Minibinder designs against a Flavobacteriales protein

The target was the large polyvalent protein associated domain-containing protein from Flavobacteriales, or possibly one domain of it.

Target sequence: MAYITKEEVQEIREKIKSKFPTKDGWKFSIKRENYSGVKIAILQGCVNFQNKAGYSIRPTKETHPYLQQIYSIANAGNHDNSDSMTDYFDVGWYVWLSVGSWDKEYKFLKK

Starting binder sequence: SFEALKQEIINLINEILRVLAERGFKLSPSLRRNAQRWLAANVAEFREAVREEGPPHFTEAHAESFLRELRAIFDRLQ

Structure prediction before any mutation:
């Protein structure tokens, strides 16, 4: 079953904040969710995550490098060795990434 | 199943859109605008993910998390 420790979440948090420091305008919410995953919300930054409808994690040419770095950090040490043919399920932890949340707006810091 | 979860998400999106028209006054103006913007972007992303058969950031776990966010909005409007 999927499981992540507080220590693994803290490591992910520290690495993300190192790559995307608050001095460059970044803010995140990074929490363990249901013991099975890490939930990451991008709350502030200097990157335009906007599409036609609003802010999203759908990658564009501008946003792709940032989203990929965040996913890569959150998945360091993660695994998925599941095999549906043998009914074997082996997932380390889930990663949920969002730009803002329904109740916490992403703040785009234009320069 | 993942397909049943996708259908539950679609149904709840539609319910939220109806309820938001009726009870949106229960949210502060800024919260209402953010919720509407968030819904529009994430519904569009969900529809693209379903069509493309699951880009890397939309898994069954993502669908469950999205459903929880939708339920939070719905409950706030009760």
């Amino acid at each position: 079953m999927a499981y992540i420790t507080k220590e693994e979440v803290q490591e992910i948090r520290e690495k993300i904040k190192s790559k995307f420091p608050t001095k460059d305008g970044w803010k995140f919410s990074i929490k363990r969710e249901n013991y099975s995953g890490v939930k990451i919300a991008i709350l502030q930054g200097c990157v335009n995550f906007q599409n036609k409808a609003g802010y999203s994690i759908r990658p564009t040419k501008e946003t792709h490098p940032y989203l990929q770095q965040i996913y890569s950090i959150a998945n360091a040490g993660n695994h998925d060795n599941s095999d549906s043919m043998t009914d074997y399920f082996d997932v380390g932890w889930y990663v949920w990434l969002s730009v803002g949340s329904w109740d916490k707006e992403y703040k785009f810091l234009k320069k | 199943s993942f397909e049943a979860l996708k259908q539950e998400i679609i149904n709840l999106i539609n319910e939220i859109l109806r309820v938001l028209a009726e009870r949106g006054f229960k949210l502060s103006p800024s919260l209402r605008r953010n919720a509407q913007r968030w819904l529009a972007a994430n519904v569009a992303e969900f529809r693209e993910a379903v069509r493309e058969e699951g880009p890397p950031h939309f898994t069954e776990a993502h669908a469950e998390s999205f459903l929880r966010e939708l339920r939070a909005i719905f409950d706030r409007l009760q």

The site spanned strands and loops of the target. Binder helix 3 lay against the strands, which presented the charged Glu33 and Lys39 and the aromatic Tyr94 and Trp96. Binder helices 2 and 3 both met a target loop carrying Trp102, and helix 2 also reached target Ala53, Gly54 and Arg58. All structures and effects on binding were computed, not measured. The starting binder served as the first baseline.

Design 1. Binder swaps Trp38→Tyr and Ala72→Ile were predicted to diminish binding. Trp38 had rested against target Ser101 and Trp102, and Ala72 against Trp102. A smaller ring on one helix and a bulkier side chain on the other may have spoiled that fit, but the complex could not be modelled reliably. Neither swap was kept.

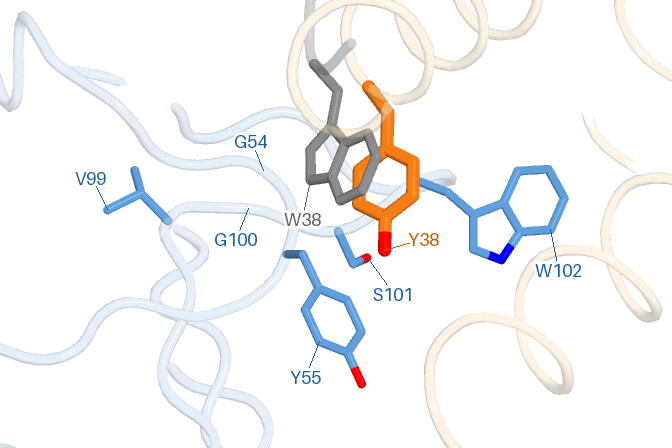
Trp38→Tyr near target Tyr55, Ser101 and Trp102, with the old side chain gray, the new one orange and target residues blue. These views use one predicted model apiece and draw its polar contacts as dashes; some don't hold up in repeat predictions, and the text doesn't count them.

Design 2. His62→Trp and Arg76→Tyr, both in helix 3, were predicted to boost binding and entered the baseline. Trp62 packed against target Trp96, which histidine had only grazed, while Tyr76 took over arginine's contact with target Trp102. The binder shifted, gaining contact with target Asn34 and losing helix 2 packing at Ala53, Gly54 and Arg58. Either new aromatic pairing could have helped.

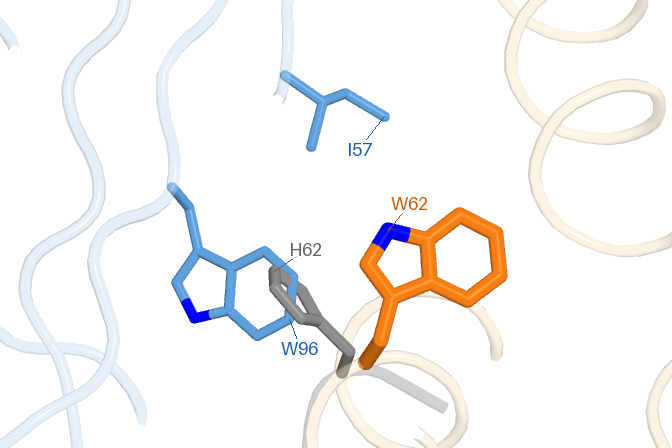
His62→Trp beside target Ile57 and Trp96, with the old binder laid onto the new pose.

Design 3. With Ala61→Gly and Ser65→Asp, predicted binding diminished, and the baseline stood. Ala61 had touched target Tyr94, while Ser65 had hydrogen-bonded to target Glu33 and leaned on Trp96. The new placement was uncertain. Glycine removes a methyl group and tends to loosen helices, and the short aspartate may have sat poorly beside Glu33.

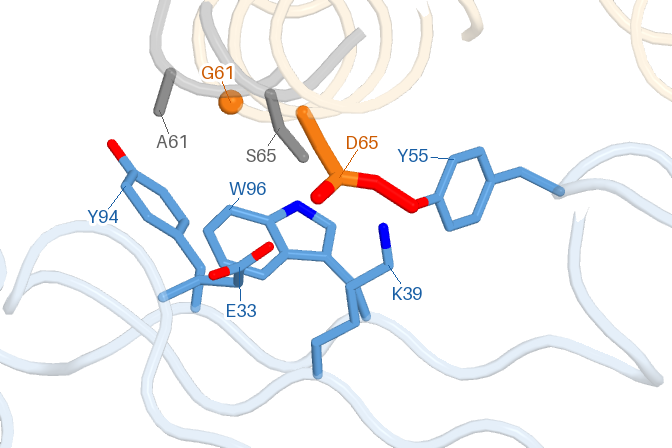
Ser65→Asp and Ala61→Gly with target Glu33, Lys39, Tyr55, Tyr94 and Trp96.

Design 4. Ile73→Val and Tyr76→Gln were predicted to diminish binding sharply and were dropped. Both original side chains had lain against target Trp102, and no dependable binding mode emerged without them. Loss of nonpolar surface around that indole ring was a plausible cause.

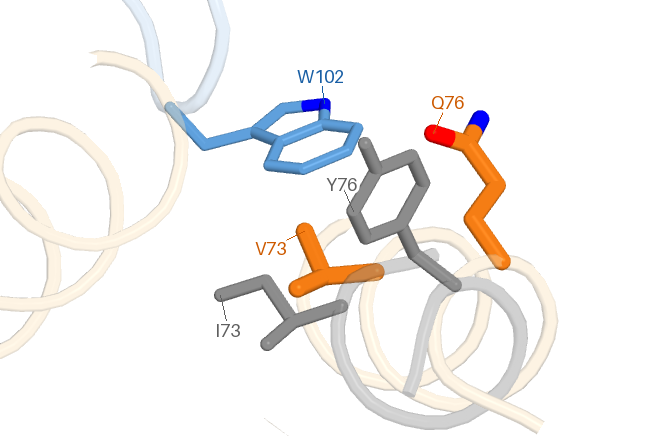
Tyr76→Gln and Ile73→Val beside target Trp102.

Design 5. Ala35→Ile and Trp62→His gave a large predicted boost in binding and were carried forward. From helix 2, Ile35 packed against target Trp102, which alanine had scarcely reached, and binder Ala72 also came against that ring. The restored His62 maintained contact with target Trp96. Better enclosure of Trp102 seemed the likelier explanation, although the swaps were not tested separately.

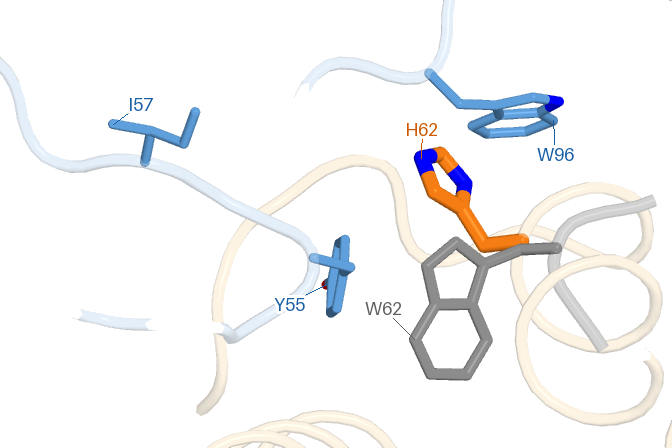
Trp62→His with target Tyr55, Ile57 and Trp96.

Design 6. Pro55→Met and Ser65→Glu were predicted to boost binding, making a new baseline. Binder loop position 55 had no consistent target contact either way. Glu65 gave up serine's hydrogen bond to target Glu33 but formed a salt bridge with Lys39 and lay along Glu33, Tyr55 and Trp96. Binder His62 gained hydrogen bonds to target Tyr55 and Ser56. These gains may have outweighed repulsion between the neighbouring glutamates.

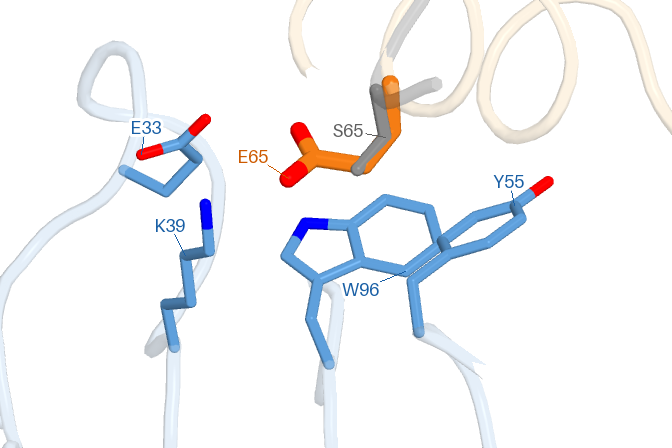
Ser65→Glu among target Glu33, Lys39, Tyr55 and Trp96.

Design 7. After Arg37→Met and His62→Val, predicted binding was greatly diminished, so both were discarded. Arg37 had only brushed target Lys52 and Ala53, whereas His62 had hydrogen-bonded to target Tyr55 and Ser56 and touched Trp96. The binder could not be placed with confidence, perhaps because valine lacks histidine's ring and polar side-chain atoms.

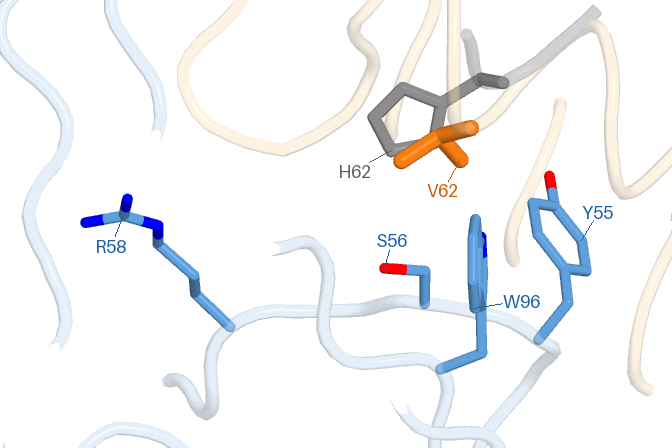
His62→Val with target Tyr55, Ser56, Arg58 and Trp96.

Design 8. Val43→Ile and Glu65→Lys were predicted to boost binding, and both joined the baseline. Binder position 43 made no lasting target contact. Lys65 preserved the packing against target Glu33, Tyr55 and Trp96 but switched the salt bridge from Lys39 to Glu33, leaving Lys39 as a nearby like charge. Binder His62 lost its hydrogen bond to target Ser56. Pairing with Glu33 may have been the better arrangement, though Ile43 could have helped indirectly.

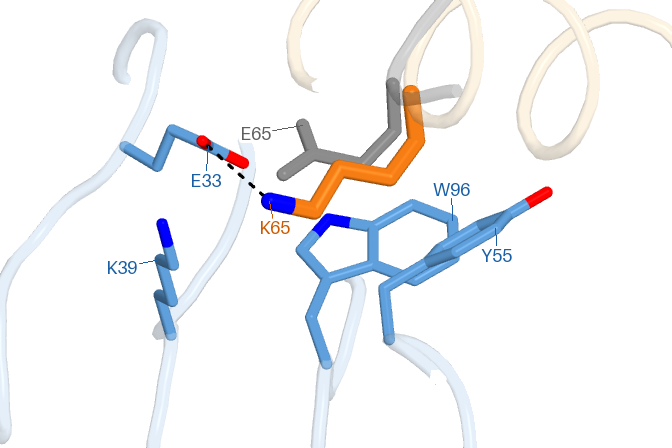
Glu65→Lys among target Glu33, Lys39, Tyr55 and Trp96.

Design 9. Leu31→Trp and Lys65→Glu strongly diminished predicted binding and were not retained. Trp31 added target Trp102 to leucine's contact with Asp103. Glu65 paired with target Lys39 again but faced Glu33's negative charge and no longer touched Tyr55. Binder Trp38, Asn42 and His62 also lost interactions with that tyrosine, which may have explained the size of the drop.

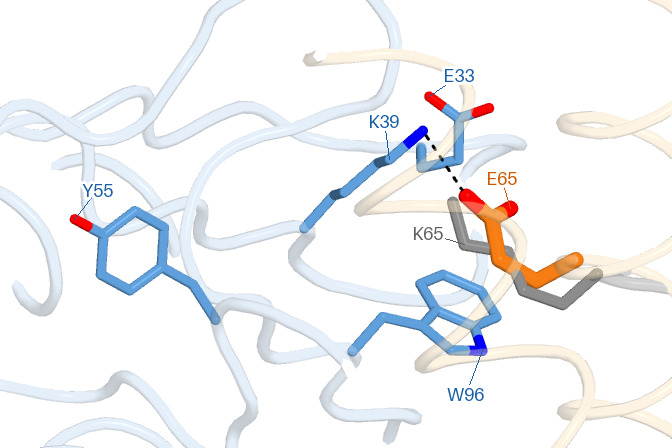
Lys65→Glu with target Glu33, Lys39, Tyr55 and Trp96.

Design 10. Lys65→His with Glu69→Phe was predicted to diminish binding, leaving the baseline unchanged. His65 kept lysine's packing but offered target Glu33 a hydrogen bond in place of a salt bridge. Phe69 met target Trp102, giving up glutamate's salt bridge to Lys39 and its contact with Tyr55. The new aromatic contact apparently did not make up for the lost charge pairing and looser hold on Tyr55.

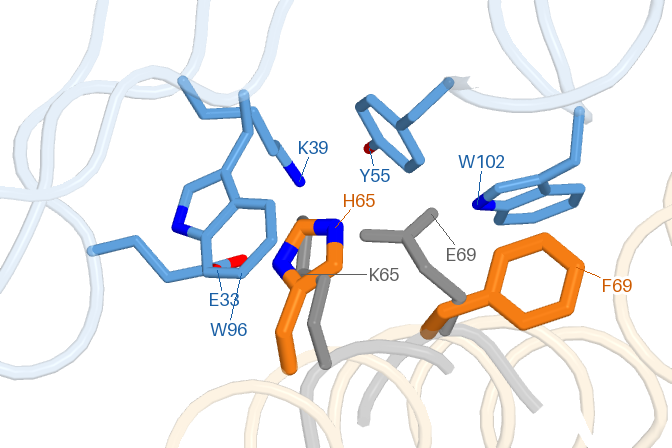
Lys65→His and Glu69→Phe with target Glu33, Lys39, Tyr55, Trp96 and Trp102.

Design 11. For Lys65→Trp and Ala72→Met, the prediction was much diminished binding, and neither was kept. Met72 touched target Trp102 as alanine had. Trp65 retained only target Trp96, losing Tyr55 and the salt bridge to Glu33. Binder Trp38, Phe66 and Glu69 also came away from target Tyr55, suggesting that the added bulk disturbed the seating of both helices.

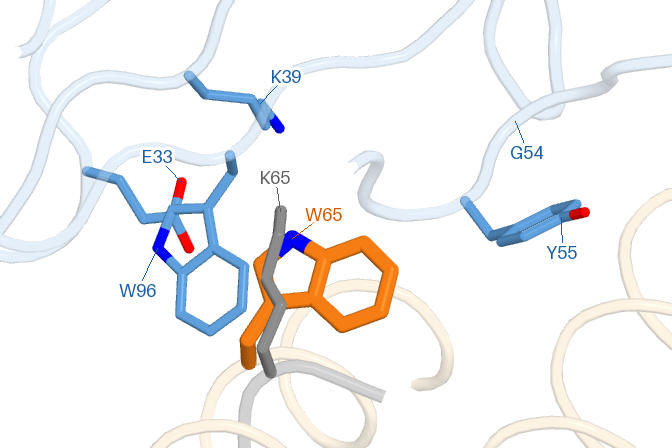
Lys65→Trp near target Glu33, Lys39, Gly54, Tyr55 and Trp96.

Design 12. Asn34→Asp and Ile73→Leu were predicted to diminish binding severely and were set aside. Asn34 had hydrogen-bonded to the backbone of target Ser101 and Trp102 and touched Glu105, while Ile73 had rested on Trp102. No trustworthy complex emerged. Aspartate lacks asparagine's hydrogen-bond donor and might have repelled Glu105, and leucine's different branching could also have mattered.

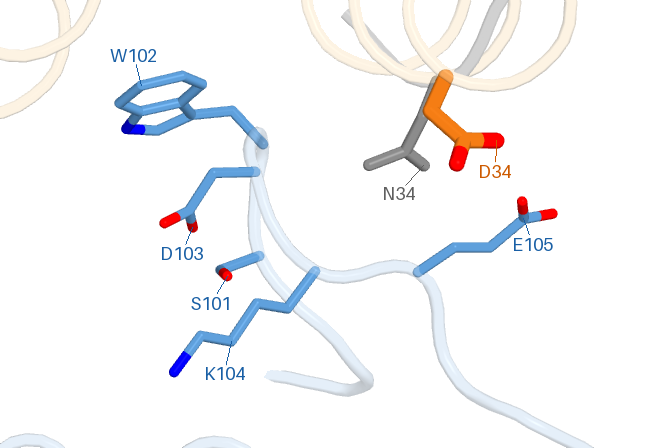
Asn34→Asp beside target Ser101 through Glu105, with the variant laid onto the baseline pose.

Design 13. Leu31→His and Tyr76→Ile left predicted binding greatly diminished, and the baseline held. Leu31 had contacted target Asp103, and Tyr76 target Trp102. The new contacts could not be established, but removing an aromatic partner of Trp102, or putting a polar ring in leucine's place, may have unsettled the grip on this loop.

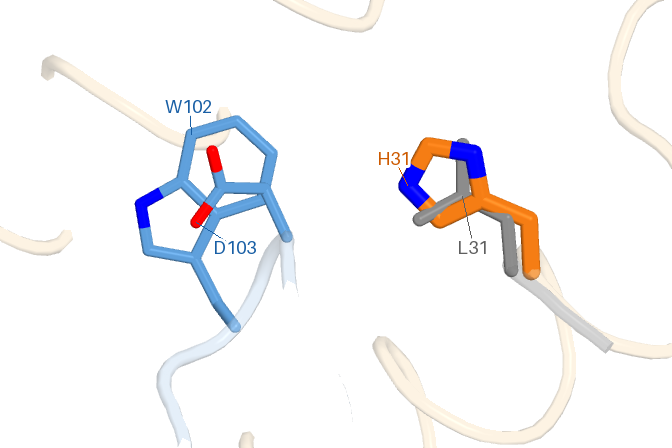
Leu31→His near target Trp102 and Asp103, with the variant superposed on the baseline pose.

Design 14. Leu31→Ala and Glu69→Tyr were predicted to diminish binding steeply and were dropped. They shortened the side chain that had touched target Asp103 and removed the carboxylate that had paired with target Lys39. Either loss could have contributed, but the binder's position was too uncertain to tell.

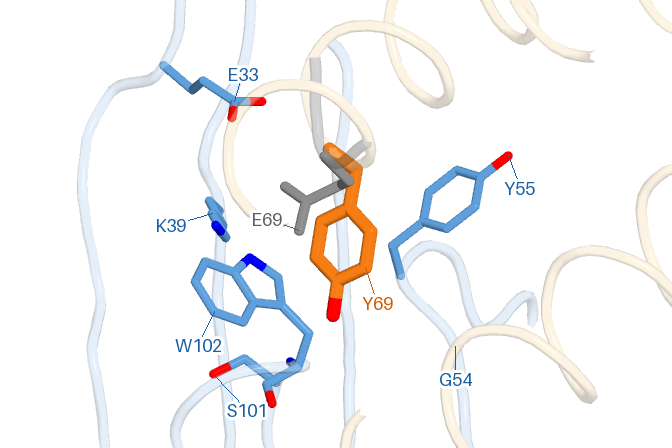
Glu69→Tyr near target Glu33, Lys39, Tyr55 and Trp102, with the variant laid onto the baseline pose.

Design 15. Arg71→Glu and Tyr76→Arg heavily diminished predicted binding and were not adopted. No reliable pose was found. Because Arg71 had lacked any regular target contact, the lost tyrosine ring against target Trp102 was the more direct suspect, although reversing a charge on helix 3 might also have hurt.

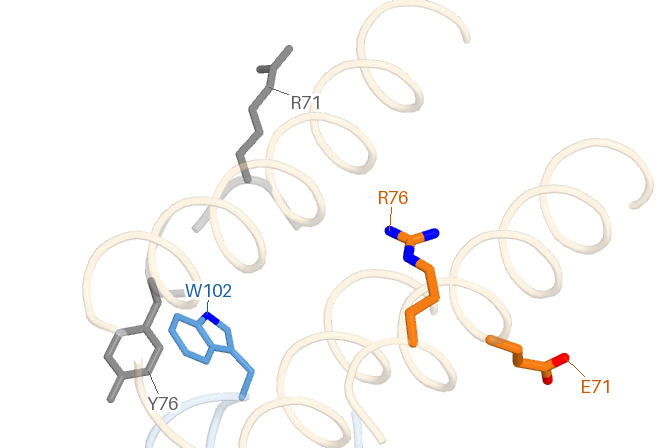
Tyr76→Arg and Arg71→Glu with target Trp102, the variant superposed on the baseline pose.

Design 16. Ile35→Phe and Asn42→Leu, both in helix 2, were predicted to diminish binding by a wide margin, so the baseline remained. Ile35 had packed against target Trp102 and Asn42 against target Tyr55, but their replacements only skimmed those rings. Binder His62 also lost interactions with target Tyr55, and binder Lys65 its packing against target Glu33. Shape seemed to matter more here than added nonpolar surface.

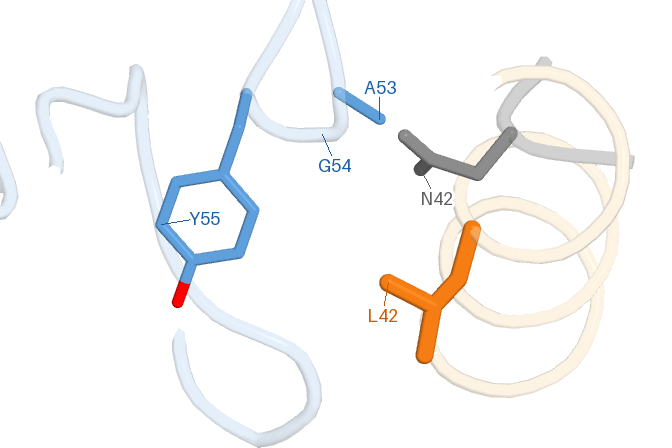
Asn42→Leu beside target Ala53, Gly54 and Tyr55.

Design 8 was the best overall, with a confidently modelled interface and far better predicted binding than the starting binder. Its net swaps were Ala35→Ile, Val43→Ile, Pro55→Met, Ser65→Lys and Arg76→Tyr.

Final binder sequence: SFEALKQEIINLINEILRVLAERGFKLSPSLRRNIQRWLAANIAEFREAVREEGMPHFTEAHAEKFLRELRAIFDYLQ

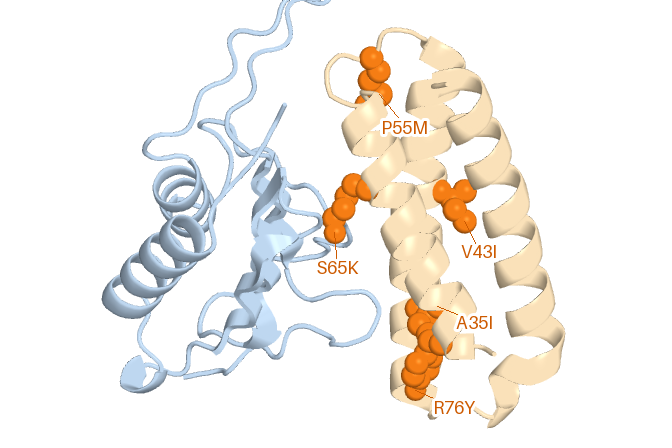
The whole final complex, with the target pale blue, the binder pale orange and side chains that differ from the start as orange spheres.

Because swaps came in pairs, preferences at single positions remained inferences. The predictions favored a closely fitted pocket for target Trp102, built from aromatic binder Trp38 and Tyr76, branched Ile35 and Ile73, and small Ala72. Alongside it, they favored the neutral amide of binder Asn34 on the loop's backbone and binder Leu31 against target Asp103. Target Tyr55 was a second anchor, held by binder Trp38, Asn42, His62, Lys65, Phe66 and Glu69, with histidine supplying both a ring and hydrogen bonding.

Over the strands, the predictions favored binder Ala61 against target Tyr94 and a long, flexible, charged side chain at binder position 65, best as lysine. Binder Lys65 and Arg68 paired with target Glu33, and binder Glu69 with target Lys39. The changes to avoid were rings at binder positions 65 and 69, an acid at 34, loss of the ring at 62 or 76, and extra bulk that came at the expense of contact with target Tyr55.